A site that mixes nonpolar helical surface with charged side chains and loops poses a double problem: a binder must cover the hydrophobic groups while leaving the polar ones with water or a suitable partner. The target here, an archaeal signal transduction protein or possibly one domain of it, presents such a site.

The target sequence is: MGFFGSKKNKEASNNNLEKELSQILVKEIMAKELIIAPQSTTIYQISKMMEQGIGSVFVKKDAETMGIITDRDFAIKVAANKYSLDMTVEKVASFPLETISPNKSILEAAKQMAAKKIRKLAVSENNKIIGIITTSDIVRQLSKFQK

The starting design is a 76-residue helical minibinder: SMAKLMAESVDFWADFFRAFPEVPAEAQREFFLIFAKMLYEETGDEQATEDLLELIESKFDDPKNRALVRELYAQQ

Backbone model:
């Protein structure tokens, strides 16, 4: 009898959390308030935004190209490399965005984050960024789980 | 390989969970088991699945045991 035919295997296959996460859509938990800055925005200006509590800033490079800079990446890249406050955010933002549909499940989001080794996904619908979903959002759902 | 991808996925989320002690160990284990189920459903590889399950269980013995040992020492 194979591993999944044992009692231990059956218990693994009856995963109520998998069912719950597969039924919650990305659009149901994503953050919808997006802060977008032009690529010419200075590191100083970004720092002032993050001082006010903004954790992620989307960076528009051109009409079709978007990137992101997070407060974590900002602190690591700017402080560690002693970048000038006059440098543009384009130099420090991550391009291109990794995206997911708002109609995908948060289980699918979690799998994509792990496969790509990224903590944030832009939510895209009809070629427009409409939100952001993060590993922290997934964790909040896990903290609510009651077996 | 699929086995490697699933093991890396477990490691990715386990590393992140260290910052979130409010997530119960049971919920973390159930979440990791999703990757083991996926590995078996995609490959049928019993040995690779068992290896992944051993990896998953290893994520819980150390924190739980360390917390218990610290509690016992604190009673001294």
């Amino acid at each position: 009898m194979g591993f999944f035919g044992s009692k231990k295997n059956k218990e693994a296959s009856n995963n109520n959390l998998e069912k719950e996460l597969s039924q919650i859509l990305v659009k149901e938990i994503m953050a919808k308030e997006l802060i977008i800055a032009p690529q010419s925005t200075t590191i100083y200006q970004i720092s002032k935004m993050m001082e006010q509590g903004i954790g992620s800033v989307f960076v528009k490079k051109d009409a079709e190209t978007m990137g992101i800079i997070t407060d974590r990446d900002f602190a690591i890249k700017v402080a560690a490399n002693k970048y000038s406050l006059d440098m543009t955010v384009e130099k420090v933002a991550s391009f291109p965005l990794e995206t997911i549909s708002p109609n995908k499940s948060i289980l699918e989001a979690a799998k994509q984050m792990a496969a790509k080794k990224i903590r944030k996904l832009a939510v895209s619908e009809n070629n427009k960024i409409i939100g952001i979903i993060t590993t922290s959002d997934i964790v909040r759902q896990l903290s609510k789980f009651q077996k | 390989s699929m086995a490697k991808l699933m093991a890396e996925s477990v490691d990715f989320w386990a590393d992140f969970f260290r910052a979130f002690p409010e997530v119960p160990a049971e919920a973390q284990r159930e979440f990791f088991l999703i990757f083991a189920k996926m590995l078996y459903e995609e490959t049928g590889d019993e040995q690779a699945t068992e290896d992944l399950l051993e990896l998953i269980e290893s994520k819980f013995d150390d924190p739980k045991n360390r917390a218990l040992v610290r509690e016992l020492y604190a009673q001294q």

All structures and binding outcomes described here are computed, and none is an experimental measurement. Each candidate is made from the current lead, initially the starting design, and its changes are carried forward only if it ranks higher.

The first candidate carries F12L. The binder's F12, in helix 1, lies against target residues M113, A114, K117, I118 and T135. The resulting binder is predicted to hold the target far more loosely than the current lead. Leucine touches only target R119, and the binder's W13 loses its hydrogen bond to the backbone of target A110. The smaller side chain probably cannot fill the space the ring occupied.

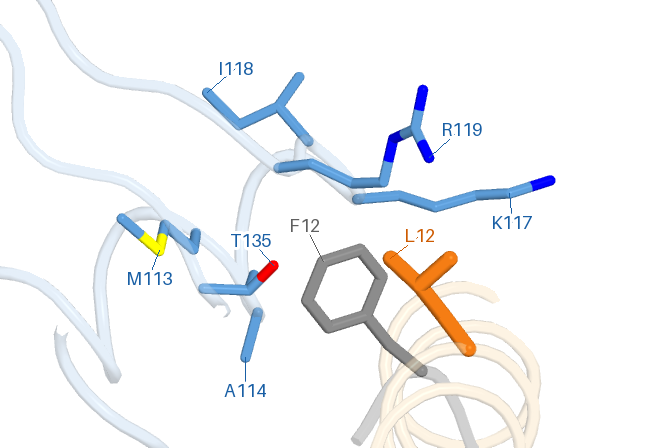
F12L near target M113, K117 and R119, with the old side chain gray, the new one orange and target residues blue. Each close-up shows one of several predicted models, with close polar atoms joined by dashes; a bond that most other predictions lack is treated as absent in the text.

L53P replaces a leucine in the binder's helix 3 that rests on target F3. Against the target, this form is predicted to perform far worse than the current lead, and no reliable bound arrangement emerges. Proline lacks the amide hydrogen needed for helical hydrogen bonding, so the damage may extend to the fold.

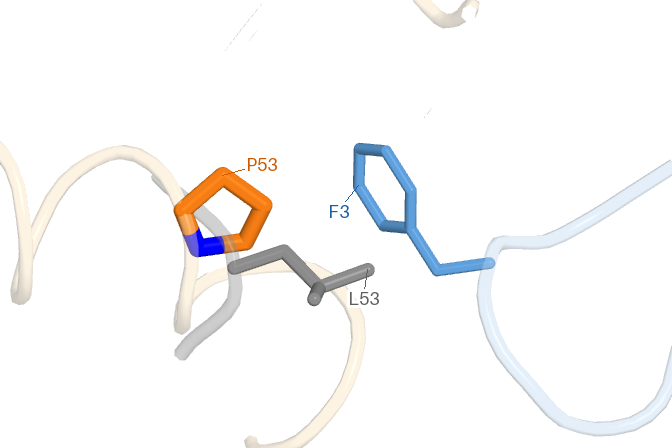
L53P beside target F3.

L33N and Y40K are made together in the binder's helix 2, where L33 grazes target N15 and Y40 lies against target F4. With both introduced, the computed verdict is severe impairment. Neither new residue keeps a steady contact, the binder shifts, and its E30, F31 and K37 lose contacts with target N15, L17 and E18, respectively. Loss of nonpolar surface may be responsible, but the two effects cannot be separated.

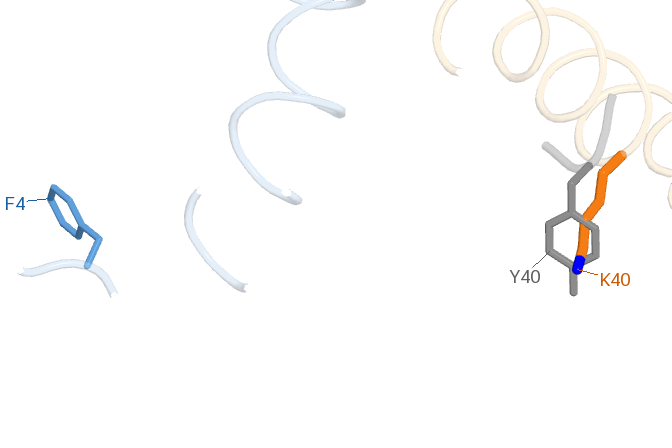
Y40K beside target F4.

I34N alters a helix 2 isoleucine that sits against target E18 and L107. The modelled interface after this change is far less stable. Asparagine still reaches L107, but the binder moves and its contacts with target N15, I118 and S136 lapse. A branched hydrocarbon probably seats this helix against the target leucine better than an amide can.

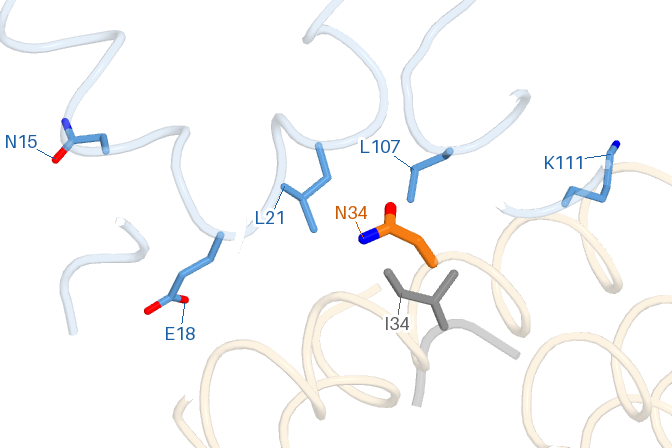
I34N among target N15, E18, L21, L107 and K111.

A27S adds a hydroxyl to the helix 2 alanine that meets target F145. Relative to the current lead, predicted binding is far weaker, and the binder cannot be placed with confidence. Serine may be costly to bury against a phenyl ring, and it favors a helix less than alanine does, although no modelled contacts confirm either explanation.

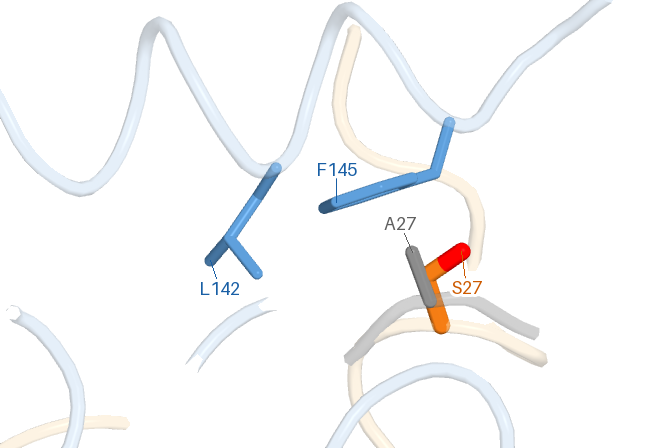
A27S near target L142 and F145.

The change under evaluation next is F31H, at a helix 2 ring surrounded by target L17, L21, A110 and L142. It gives a far looser predicted binder than the current lead, with no well-defined complex. These target side chains are all nonpolar and would presumably offer the nitrogens of histidine nothing in exchange for lost water.

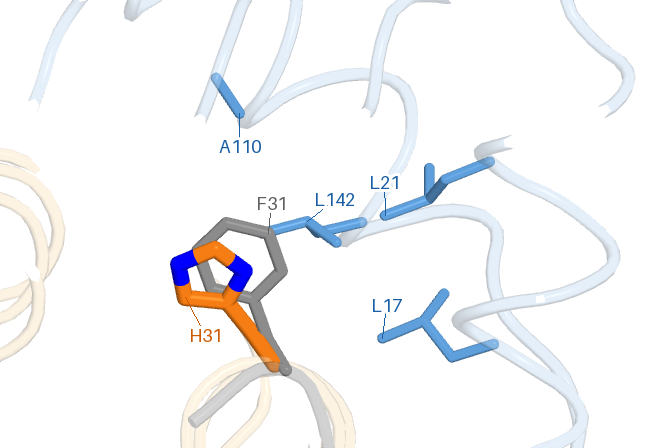
F31H laid onto the earlier design's pose, among target L17, L21, A110 and L142.

V23P and K37H come as a pair. The binder's loop residue V23 lightly brushes target V139, L142 and S143, while K37 in helix 2 forms a salt bridge with target E18. This form performs far worse than the current lead in the prediction, and its placement is uncertain. A constrained loop, the loss of a full positive charge, or both could be the cause.

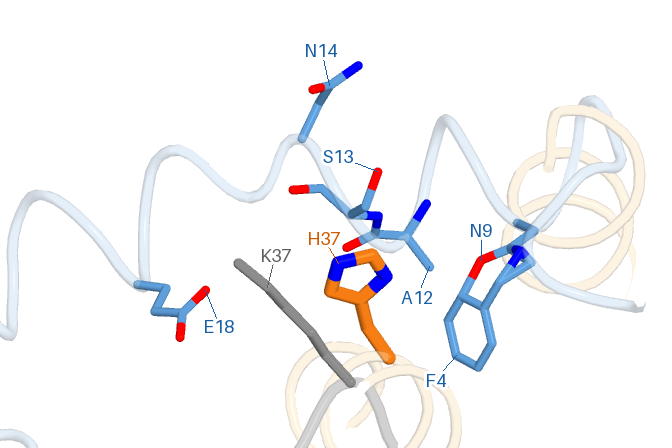
K37H laid onto the earlier design's pose, near target S13, N14 and E18.

S9W and E46L also come as a pair. S9 in the binder's helix 1 just reaches target A114, and E46 in helix 3 has no lasting target contact. When both are introduced, the predicted verdict is improvement, and this candidate becomes the current lead. W9 spreads over target K111, A114 and A115, while L46 only skims target F4, and the binder's L5 leaves A115. The broad indole seems the likelier contributor, though this candidate alone cannot establish that.

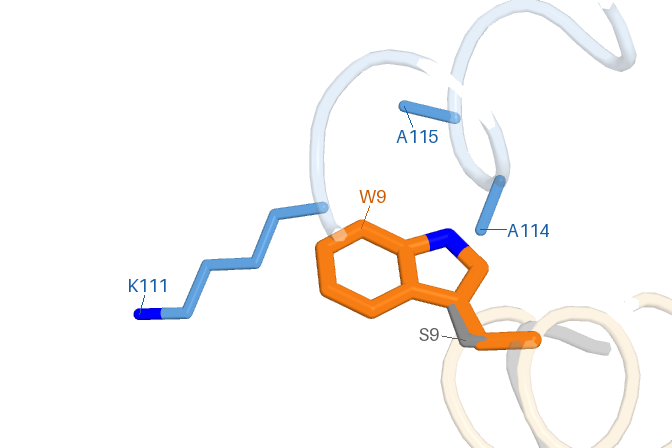
S9W beside target K111, A114 and A115.

F12I returns to the binder ring that contacts target M113, A114, K117, I118 and T135. The interface afterward is expected to be less stable than that of the current lead. Isoleucine retains only A114 and K117, and the binder shifts; a new salt bridge from its D15 to target R119 does not make up the difference. Since leucine also ranks lower, the position seems to need the size or flatness of a ring as well as hydrophobicity.

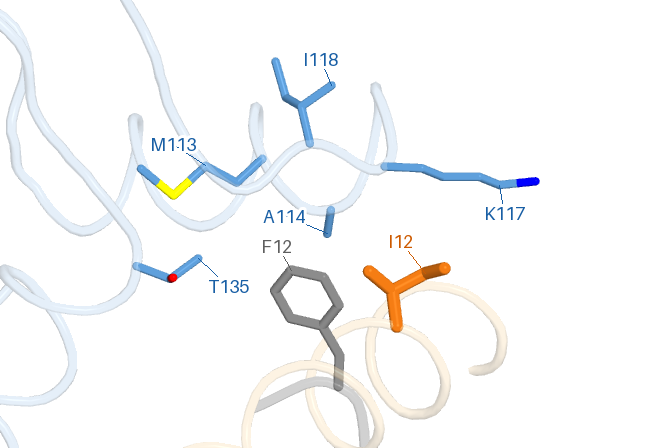
F12I among target M113, A114, K117, I118 and T135.

E8R reverses a charge in the binder's helix 1. E8 forms a salt bridge with target K117 in the starting design but makes only marginal contact with it in the current lead. Compared with that lead, computed binding is far weaker. Arginine finds no steady partner, although the binder's E30 gains a hydrogen bond to target N15. Repulsion from K117 is a plausible reason, since charges interact beyond touching distance.

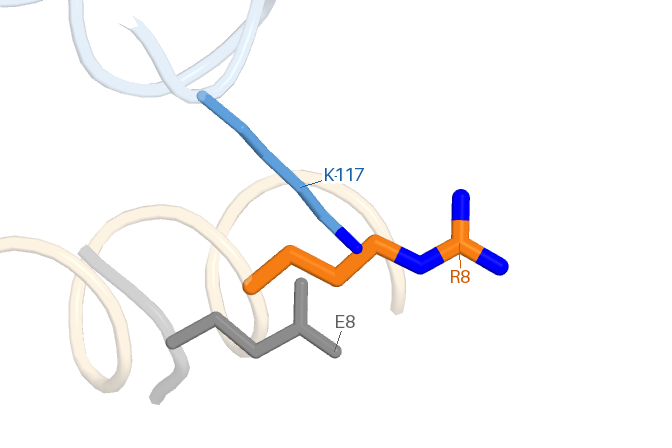
E8R beside target K117.

W9A trims away the binder indole that covers target K111, A114 and A115. The result is a looser predicted binder than the current lead, with alanine scarcely reaching A114. Because L46 is still present, this comparison isolates position 9 and suggests that the surface covered by tryptophan, beyond the reach of serine or alanine, contributes to the earlier gain.

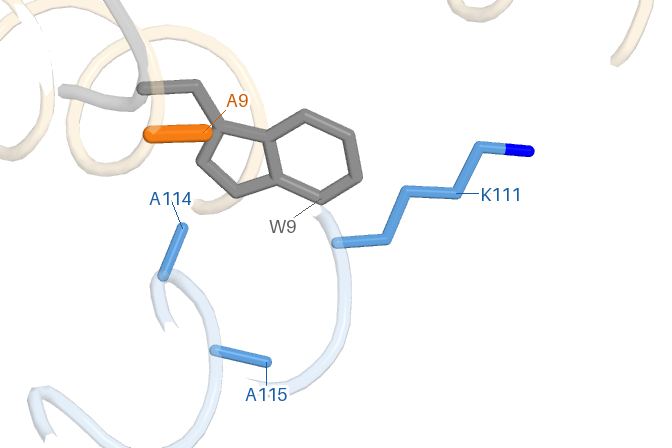
W9A beside target K111, A114 and A115.

F20N changes a loop residue that follows the binder's helix 1 and leans on target S136 and V139. Against the target, this form is predicted to perform better than the current lead and replaces it, retaining S9W and E46L. Asparagine keeps the V139 contact, while the binder's F17 loses its own contact with that valine. The contacts do not explain the gain; a small polar residue may simply suit the loop better.

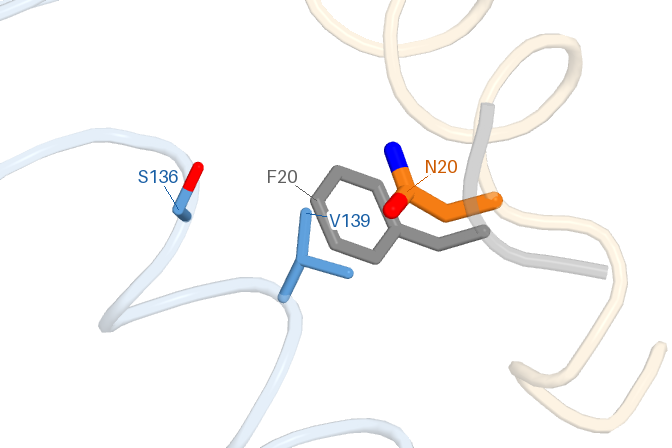
F20N near target S136 and V139.

E30W replaces a helix 2 glutamate that lies against target L17 and makes a backbone hydrogen bond with target N15. If it is introduced, the model's verdict is strong impairment. Tryptophan only grazes L17 and the hydrogen bond disappears, though new contacts with target F3 and F4 form elsewhere. The bulky ring probably hinders close approach to the target loop around N15.

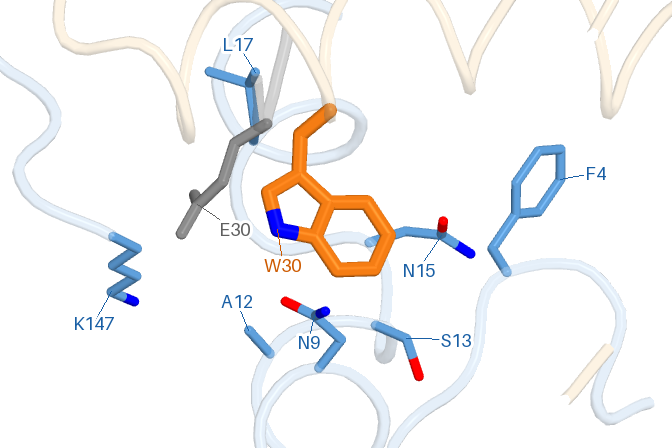
E30W near target S13, N15 and L17.

F16D puts a carboxylate in place of a helix 1 ring that rests on target R119 and T135. The predicted interface is then less stable than that of the current lead. Aspartate makes a salt bridge with R119 and hydrogen bonds to T135 and the backbone of target S136. However, the binder's W9 loses target K111 and A115, and its W13 loses the hydrogen bond to target A110. The new polar bonds apparently do not repay desolvation and poorer seating elsewhere along the helix.

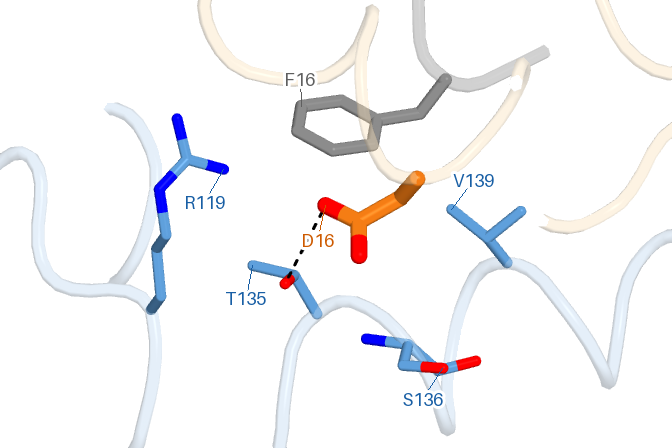
F16D near target R119, T135, S136 and V139, with the old binder laid onto the new pose.

F17P alters a helix 1 residue in contact with target L142. Set against the current lead, binding is expected to be far weaker, and the model settles on no dependable complex. Proline removes the ring and probably distorts the helix too, so the outcome says little about the value of the ring alone.

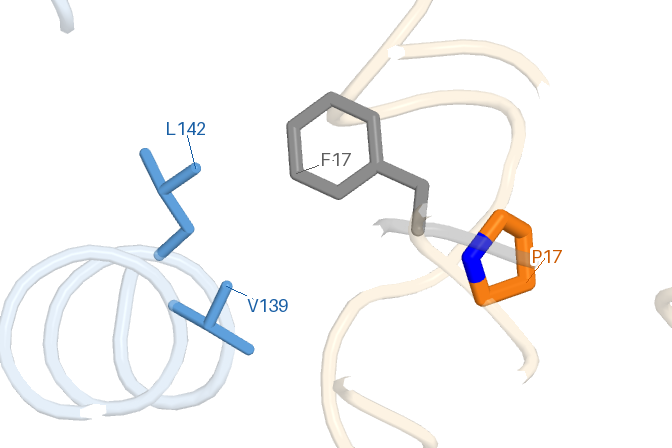
F17P laid onto the earlier design's pose, near target V139 and L142.

L46R is evaluated at a helix 3 position that makes only glancing contact with target G5. The resulting binder is predicted to be about as tight as the current lead, which therefore keeps L46. Arginine has no consistent target contact, and the backbone hydrogen bond between binder E30 and target N15 lapses. Position 46 thus appears tolerant, and that hydrogen bond alone is unlikely to explain the E30W result.

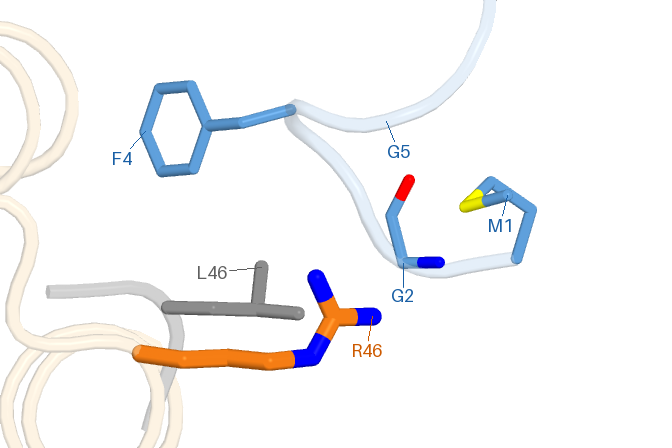
L46R near target M1, G2, F4 and G5.

W13F changes a helix 1 tryptophan that nestles among target A110, M113, T135 and I138 and hydrogen bonds to the A110 backbone. This form performs far worse in the model than the current lead, and its position on the target is unresolved. Phenylalanine is smaller and lacks the indole NH, so it probably sacrifices both fit and a directional anchor.

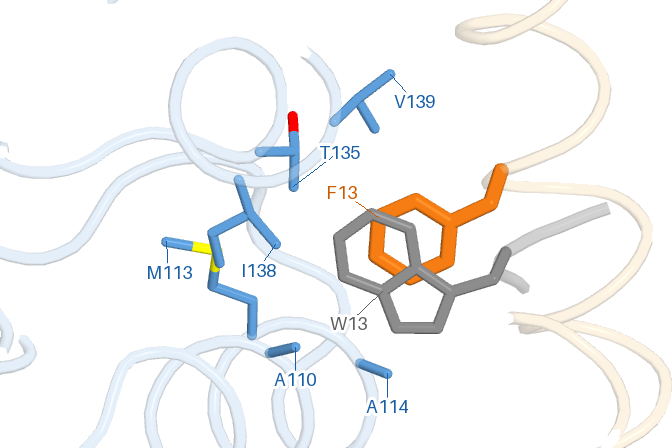
W13F among target A110, M113, T135 and I138.

F16Y adds a hydroxyl to the binder ring lying against target R119 and T135. With this change, the predicted verdict is a large impairment. Tyrosine keeps both contacts and adds a hydrogen bond to R119, while the binder's V23 loses target S143. These small differences do not explain so large a decline, but as with aspartate, extra polar bonding here brings no net benefit.

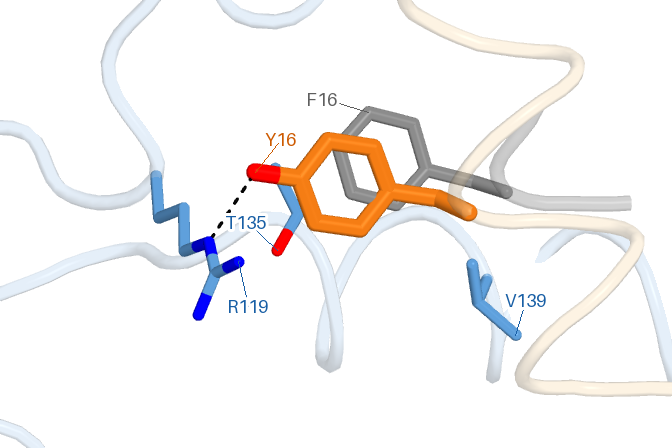
F16Y near target R119, T135 and V139.

The best design overall carries S9W, E46L and F20N. It ranks far above the starting design, and its interface is predicted with confidence.

Its sequence is: SMAKLMAEWVDFWADFFRANPEVPAEAQREFFLIFAKMLYEETGDLQATEDLLELIESKFDDPKNRALVRELYAQQ

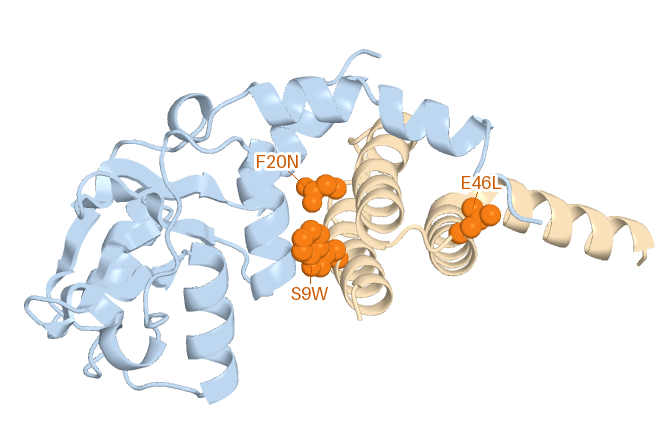
The final complex, with the target pale blue, the binder pale orange and side chains that differ from the start as orange spheres.

The predictions favor a binder that meets this target with a largely aromatic face built from two helices. On helix 1, they favor a broad W9 over target K111, A114 and A115, a phenyl ring at position 12 against target M113 and K117, and W13 with its hydrogen bond to the target A110 backbone. Position 16 does best as phenylalanine against target R119 and T135. On helix 2, they favor a small nonpolar A27 against target F145, F31 among target L17, L21 and L142, and a hydrophobic I34 against target L107.

Around this core, the predictions favor keeping binder E8 near target K117 and binder E30 near target N15 and L17. The binder's K37, paired with target E18, and its Y40 also remain in the interface, although neither is tested alone. Loop position 20 does better with asparagine than phenylalanine, and position 46 accepts leucine or arginine. The changes to avoid are prolines within helices, polar groups at the nonpolar contacts, smaller replacements for the core aromatic rings, a positive charge at position 8 and a bulky ring at position 30.